The target is PhoP, the alkaline phosphatase synthesis transcriptional regulatory protein of Lentilactobacillus, possibly just one domain of it. The starting design is a 91-residue minibinder.

Target: MRRYEKNDTPNQTAPVPGKNGDIETTGPFTIDHKQYKVSVSGRNLKLTPKEFELMQYLVGHENQVLSRDQLLQGVWGFDYSGQSRMVDIQIAHLREKIEPDPKTPKYLKTIRGFGYEFSTGDDDAE

Starting design: MHFSPKQRKAFIFIYADAIFDVLDKQGENVDIKEVVKKAGDVASKYLGRTVKVDEKEFKRIFKALAKDLGVDLNPNNPKDLAKFAELLANQ

Predicted complex (target, then binder):
């Protein structure tokens, strides 16, 4: 009883799903980290390399608000604390590809005054 | 012109950010002189020191970066400025 609850001996070889082959799924999205491919509801997206990197970063920080500075550093590797139009433009490009309506985004939202957040879990996605 | 990886990265950011900022404000009337002024501001913040950007030098680096990307674009053409900024942002 408590032995198997508490004494789940750590499986020293326990597989971590998604590491090998590197397929990750969140909501309607499937990300293939090795093939650099993303699909939404089974539809393959045509992303540029940078759009894929941005998507990959956003998914890796799902449900976290990321500032423009954090996105600029994490995706482009620039240390810049000013306001960057480059991040805003790339967010808009990604929205054109992942959102049902880019003008009213449901997955990649602007958090005014703070940055951007990627989330798939807060509404019914039909 | 030869860019170190660090210089190339800096120029990509400075040029893309400056062009996008002016395009957002001016649209199809984008003026290269305003882009050059903004590039000075972006470069100064990026490098942490005052940087004056000469229009002649701006255009020279523009052409060198365009060549590095395999394109031939005219920095005096507003449509080419927009195309260039998009190419840079995808690097």
């Amino acid at each position: 009883m408590r032995r198997y609850e508490k004494n789940d001996t750590p499986n020293q070889t326990a597989p971590v799903p998604g590491k090998n082959g590197d397929i990750e799924t969140t909501g309607p999205f499937t990300i293939d980290h090795k093939q650099y491919k993303v699909s939404v509801s089974g539809r393959n997206l045509k992303l540029t390399p940078k759009e894929f990197e941005l998507m990959q970063y956003l998914v890796g920080h799902e449900n976290q608000v990321l500032s423009r500075d954090q996105l600029l550093q994490g995706v482009w590797g620039f240390d810049y604390s000013g306001q960057s139009r480059m991040v805003d433009i790339q967010i808009a490009h990604l929205r054109e590809k992942i959102e049902p309506d880019p003008k009213t985004p449901k997955y990649l939202k602007t958090i005014r005054g703070f940055g951007y957040e990627f989330s798939t879990g807060d509404d019914d996605a039909e | 012109m030869h860019f170190s990886p660090k210089q190339r990265k800096a120029f990509i950011f400075i040029y893309a950010d400056a062009i996008f900022d002016v395009l957002d404000k001016q649209g199809e009337n984008v003026d290269i002189k305003e882009v050059v002024k903004k590039a000075g501001d972006v470069a100064s913040k990026y490098l942490g020191r005052t940087v004056k950007v000469d229009e002649k030098e701006f255009k020279r680096i523009f052409k060198a970066l365009a060549k590095d990307l395999g394109v031939d674009l005219n920095p005096n053409n507003p449509k080419d400025l927009a195309k260039f900024a998009e190419l840079l942002a995808n690097q």

The binder's first helix lies along the target's loop from Phe78 to Ser84 and the helix that follows, bearing Arg85, Met86 and Ile89. Its second helix touches the same loop at Phe78 and Tyr80, while its fourth reaches the target's Thr48, Trp76, Met86 and His93.

All structures and binding outcomes here come from computational prediction rather than measurement. Each mutant changes one binder residue and is compared with the working design, the best so far, which it replaces only if it does better.

## Mutant 1: E86S

Glu86, in the binder's fourth helix, rests against the target's His93 and hydrogen-bonds to it. Is the E86S variant a stronger binder?

No, it is predicted to be weaker. Serine keeps no lasting contact with the target, probably because it is too short to reach His93.

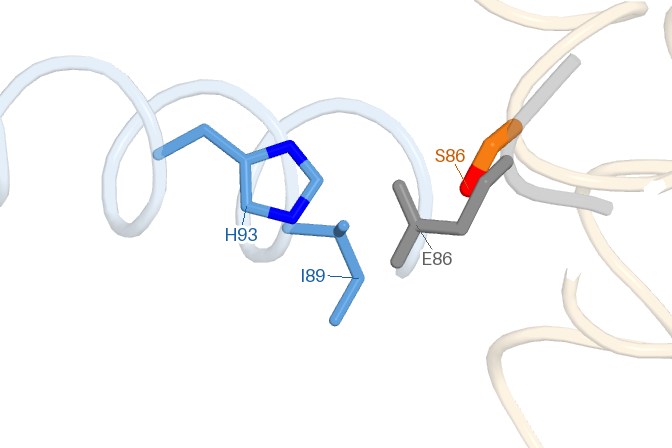
E86S beside the target's Ile89 and His93, with the old side chain in gray, the new one in orange and target residues in blue. Dashes in these pictures mark polar contacts in a single prediction; the description keeps to bonds found in a majority of the models.

## Mutant 2: F13L

Phe13, in the binder's first helix, nestles among the target's Leu72, Phe78, Tyr80, Ser84 and Met86. Briefly, what does F13L do to binding?

It has little predicted effect, and Phe13 stays. Leucine touches only Phe78 and Tyr80, but the binder's Ile12 and Ala16 now meet Phe78 and Met86, and its Asp21 pairs with Arg85. These gains may offset the smaller side chain and a few contacts lost elsewhere.

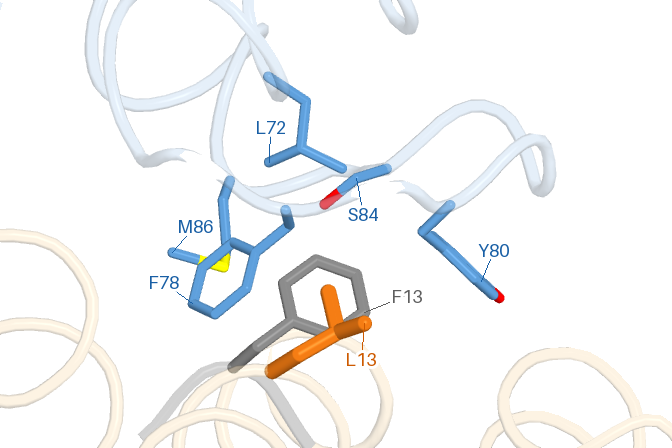
F13L with the target's Leu72, Phe78, Tyr80, Ser84 and Met86.

## Mutant 3: F13W

Tryptophan now replaces the binder's Phe13 in that largely hydrophobic pocket. Is binding preserved, improved or reduced following F13W?

It is predicted to be greatly reduced. No reliable bound arrangement emerges; the double ring may be too bulky for the space.

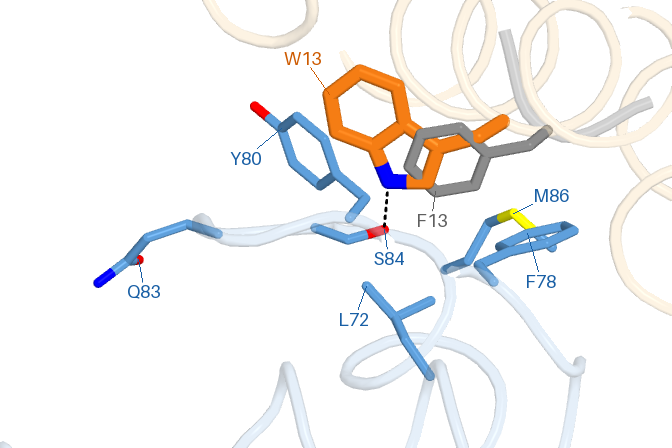
F13W among the target's Leu72, Phe78, Tyr80 and Met86.

## Mutant 4: E86A

Alanine takes the place of the binder's Glu86, the partner of the target's His93. Should E86A go into the affinity-maturation round?

No, it is predicted to undermine binding. The complex is too uncertain to read contacts from, but a methyl group cannot supply glutamate's hydrogen bond.

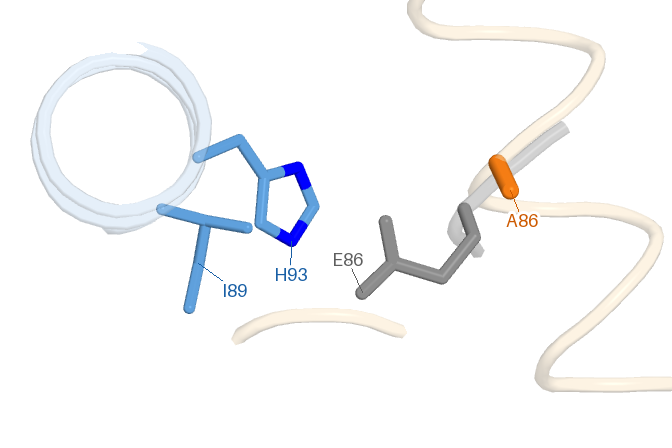
E86A near the target's Ile89 and His93.

## Mutant 5: D24E

Asp24, in the binder's first helix, lies against the target's Arg85 and forms a salt bridge with it. Is D24E predicted to strengthen or weaken binding?

Neither; predicted binding stays about the same, and Asp24 remains. Glutamate keeps the salt bridge, the binder's Asp21 gains one to Arg85, and its Tyr46 and Asn90 lose some contact. The flexible arginine can probably accommodate either acid.

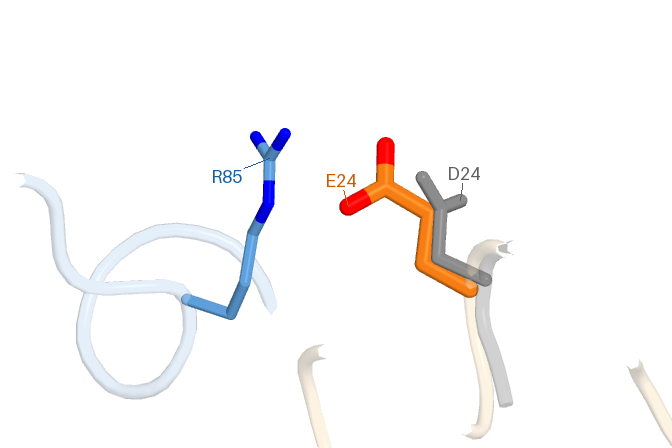
D24E beside the target's Arg85.

## Mutant 6: D17E

Asp17, in the binder's first helix, touches the target's Ser84 and hydrogen-bonds to it and to the backbone of Arg85 and Met86. Does D17E reduce binding?

No, predicted binding increases, and D17E enters the working design. Glutamate retains those hydrogen bonds and also leans against Arg85. Backbone NH groups at the start of a helix suit a carboxylate, and the extra methylene may seat it more comfortably.

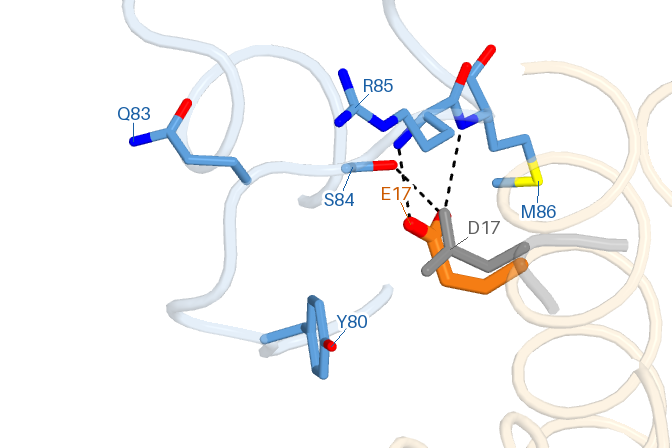
D17E with the target's Ser84, Arg85 and Met86.

## Mutant 7: K9R

In the working design, Lys9 of the first helix hydrogen-bonds to the backbone of the target's Gly77 and touches Gly77 and Phe78. Is the K9R variant a stronger binder?

Yes, it is predicted to be stronger, and K9R is carried forward. Arginine bonds to the Trp76 backbone instead and still meets Phe78, while the binder's Tyr46 gains contact with Asp79. The flat guanidinium group plausibly suits a backbone carbonyl beside an aromatic ring.

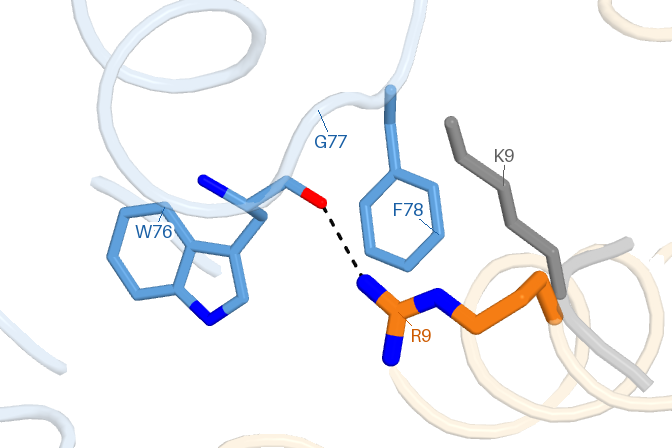
K9R with the target's Trp76, Gly77 and Phe78.

## Mutant 8: F13L

With Glu17 and Arg9 in place, the binder's Phe13 contacts the target's Leu72, Phe78, Tyr80 and Met86. What does F13L do to binding now?

Again there is little predicted effect, and Phe13 is retained. Leucine gives up Leu72 and Met86, but the binder's Ala16 and Glu17 reach Met86 and its Ile12 reaches Phe78. Neighbors seem to compensate, although the binder's Asp21 and Tyr46 lose some contact.

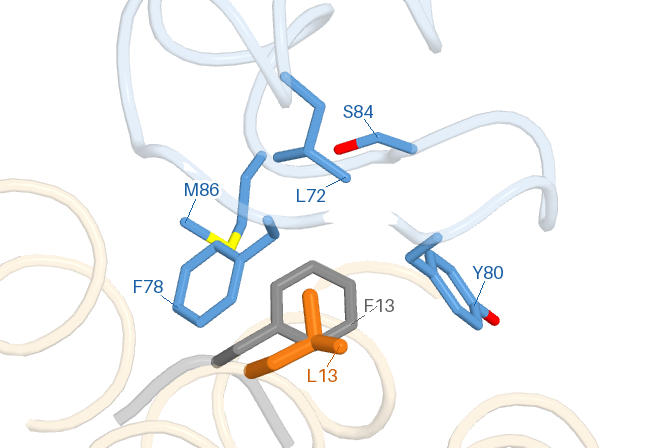
F13L among the target's Leu72, Phe78, Tyr80 and Met86.

## Mutant 9: D24E

The binder's Asp24 still forms its salt bridge with the target's Arg85. Is binding preserved, improved or reduced following D24E in this background?

It is preserved in the prediction, and Asp24 stays. Glutamate touches Arg85 without the salt bridge this time, suggesting that this pairing is not decisive.

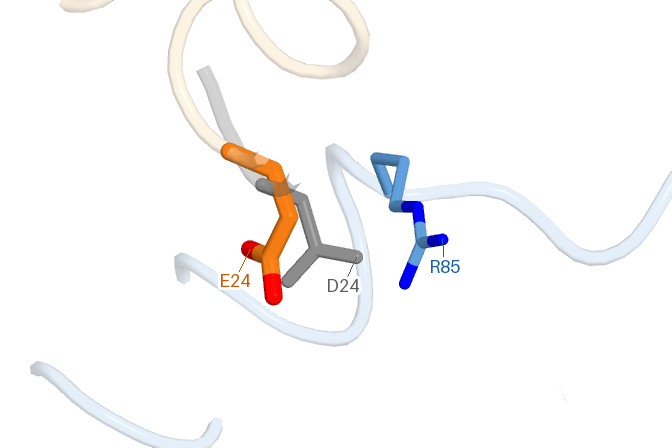
D24E next to the target's Arg85.

## Mutant 10: E86V

Valine replaces the binder's Glu86, which hydrogen-bonds to the target's His93. Should E86V advance to affinity maturation?

No, it is expected to undermine binding severely. Valine finds no stable partner, and the binder's Arg9 shifts from Trp76 to Gly77 and leaves Phe78. A new backbone hydrogen bond from the binder's Ala89 to the target's Gln90 does not make up for this. A short, nonpolar side chain seems ill suited to the site.

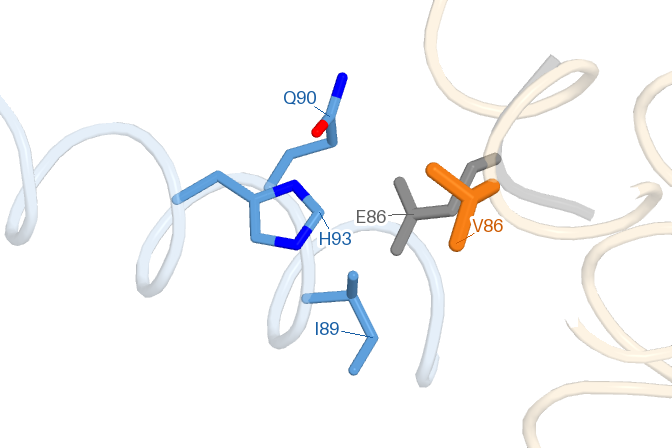
E86V with the target's Ile89, Gln90 and His93.

## Mutant 11: R9A

The binder's Arg9 bonds to the target's Trp76 backbone and rests on Phe78. Is R9A predicted to strengthen or weaken binding?

It is predicted to weaken it sharply. Alanine only grazes Phe78 and loses the hydrogen bond, and the binder's Glu86 no longer rests against His93. Losing this anchor may loosen the wider interface.

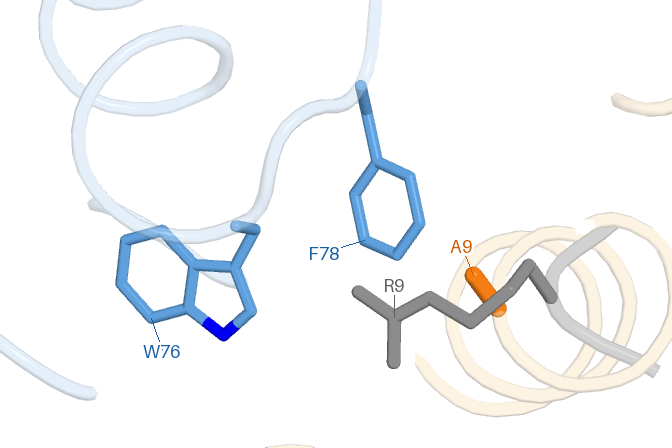
R9A beside the target's Trp76 and Phe78.

## Mutant 12: F13I

Isoleucine replaces the binder's Phe13 amid the target's Leu72, Phe78, Tyr80 and Met86. Does F13I reduce binding?

Yes, predicted binding falls steeply, and the binder cannot be placed with any certainty. Since leucine is tolerated at the same size, shape is the likely cause: isoleucine branches next to the backbone, which may fit both pocket and helix poorly.

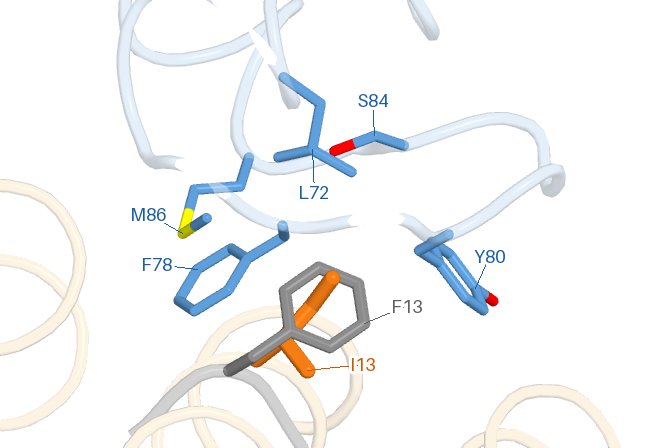
F13I with the target's Leu72, Phe78, Tyr80 and Met86.

## Mutant 13: E86Q

Glutamine, similar in shape but neutral, replaces the binder's Glu86 opposite the target's His93. Is the E86Q variant a stronger binder?

No, it is predicted to be far weaker. Glutamine hydrogen-bonds to the target's His93 and Gln90, though the binder's Asn90 loses its bond to Thr48. The contacts hardly explain so large a drop, but all the substitutions here remove a negative charge, which may be what matters.

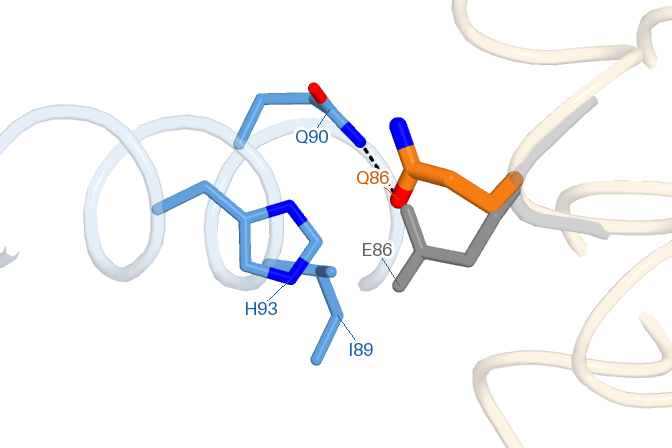
E86Q near the target's Ile89, Gln90 and His93.

## Mutant 14: N90Q

Asn90, near the end of the binder's fourth helix, hydrogen-bonds to the target's Thr48. In short, how does N90Q affect binding?

It improves predicted binding and joins the working design. The new glutamine keeps the bond to Thr48, sits against that residue and also bonds to the target's own Gln90. Its added length probably lets the amide bridge both partners.

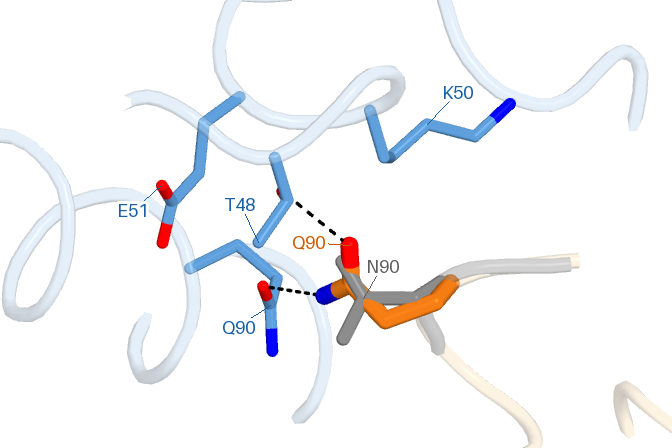
N90Q with the target's Thr48, Lys50, Glu51 and Gln90.

## Mutant 15: V42Y

Val42, in the binder's second helix, touches the target's Tyr80. Is binding preserved, improved or reduced following V42Y?

The prediction is that it is reduced. Tyrosine still meets only Tyr80, while the binder's Glu17 trades side contact with Arg85 for Met86 and its Tyr46 loses Asp79. The larger ring may disturb its neighbors without gaining a partner.

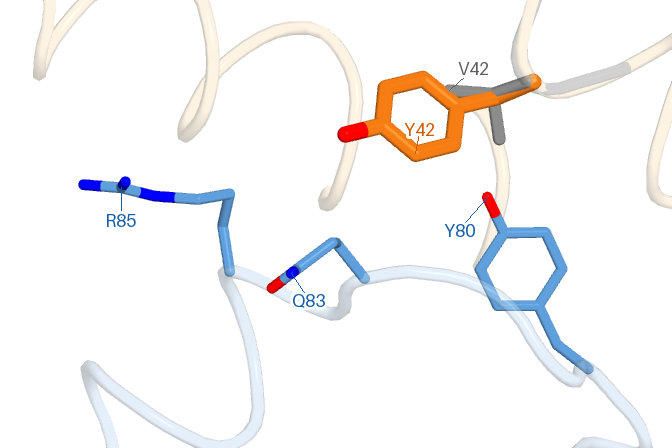
V42Y beside the target's Tyr80, Gln83 and Arg85.

## Mutant 16: E17Y

The binder's Glu17 hydrogen-bonds to the target's Ser84 and the backbone of Arg85 and Met86. Does E17Y belong in the affinity-maturation round?

No, it badly undermines predicted binding, and no dependable complex forms in the model. A bulky, neutral ring probably cannot stand in for a carboxylate at the tip of the target's helix.

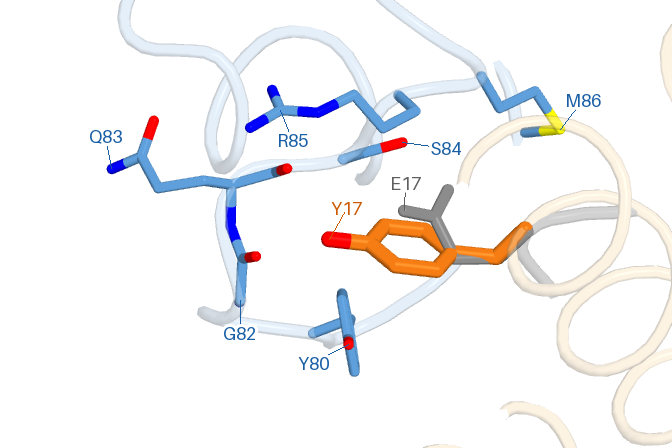
E17Y, laid onto the earlier design's pose, with the target's Tyr80, Ser84, Arg85 and Met86.

## Mutant 17: E17T

Threonine, small and polar, replaces the binder's Glu17 against the target's Ser84, Arg85 and Met86. Is E17T expected to strengthen or weaken binding?

It is expected to weaken it greatly. Threonine keeps its contact and hydrogen bond with Ser84 but loses Arg85 and Met86. Both acids make those backbone bonds, so they appear central to this position.

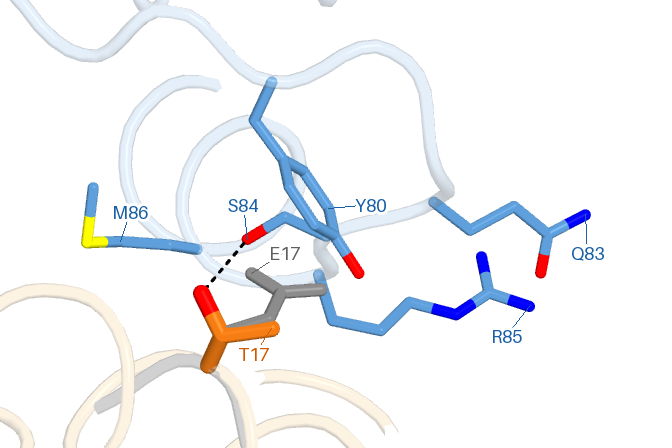
E17T with the target's Ser84, Arg85 and Met86.

## Mutant 18: R9K

Lysine returns in place of the binder's Arg9, which engages the target's Trp76 backbone and Phe78. Does R9K reduce binding?

Yes, it reduces predicted binding. Lysine again bonds to the Gly77 backbone and touches Gly77 and Phe78. The charge is unchanged, so arginine's advantage likely lies in its shape and hydrogen-bonding geometry.

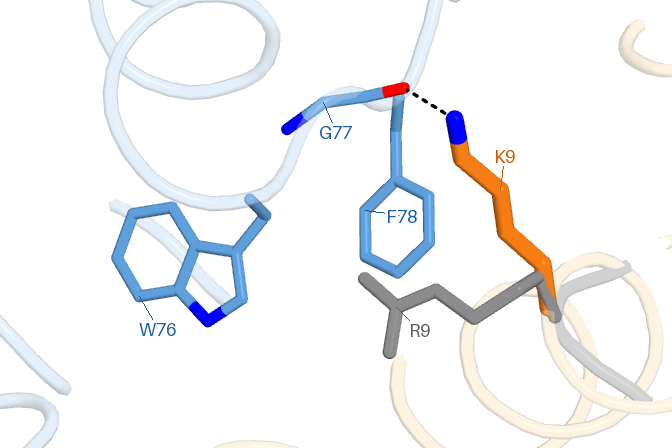
R9K near the target's Trp76, Gly77 and Phe78.

## Mutant 19: F20I

Phe20, in the binder's first helix, covers the target's Arg85, Met86 and Ile89. Is the F20I variant a stronger binder?

No, it is predicted to be much weaker. Isoleucine touches the same residues and the binder's Ala16 gains Met86, but its Asp21 loses Arg85, its Tyr46 loses Asp79, and its Glu86 loses a hydrogen bond to the target's Gln90. The broad ring may fill this surface better and keep the binder in position.

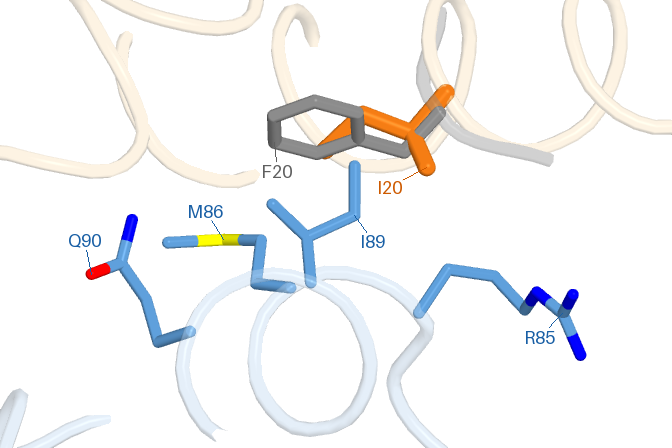
F20I against the target's Arg85, Met86, Ile89 and Gln90.

## What this target wants

The best design overall is mutant 14, carrying K9R+D17E+N90Q. It is predicted to bind far better than the starting design, with a confidently modelled interface.

Final design: MHFSPKQRRAFIFIYAEAIFDVLDKQGENVDIKEVVKKAGDVASKYLGRTVKVDEKEFKRIFKALAKDLGVDLNPNNPKDLAKFAELLAQQ

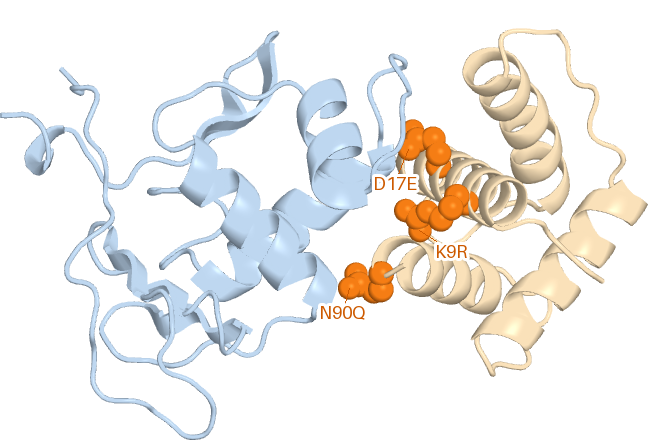
The final complex, with the target in pale blue, the binder in pale orange and the side chains that differ from the start as orange spheres.

On the binder's first helix, the predictions favor arginine at 9 for the target's Trp76 backbone and Phe78, and glutamate at 17 for Ser84 and the backbone of Arg85 and Met86. They favor phenylalanine at 20 over the target's Arg85, Met86 and Ile89, and phenylalanine or leucine at 13 against Phe78 and Tyr80. Either acid serves at 24. On the fourth helix, they favor glutamate at 86 for the target's His93, and glutamine at 90 for its Thr48 and Gln90.

The predictions argue against removing the charge at binder positions 9, 17 or 86, against isoleucine at 13 or 20, and against the extra bulk of tryptophan at 13 or tyrosine at 42. Each modelled gain comes from slightly lengthening a polar side chain already at the interface while keeping its charge or amide character.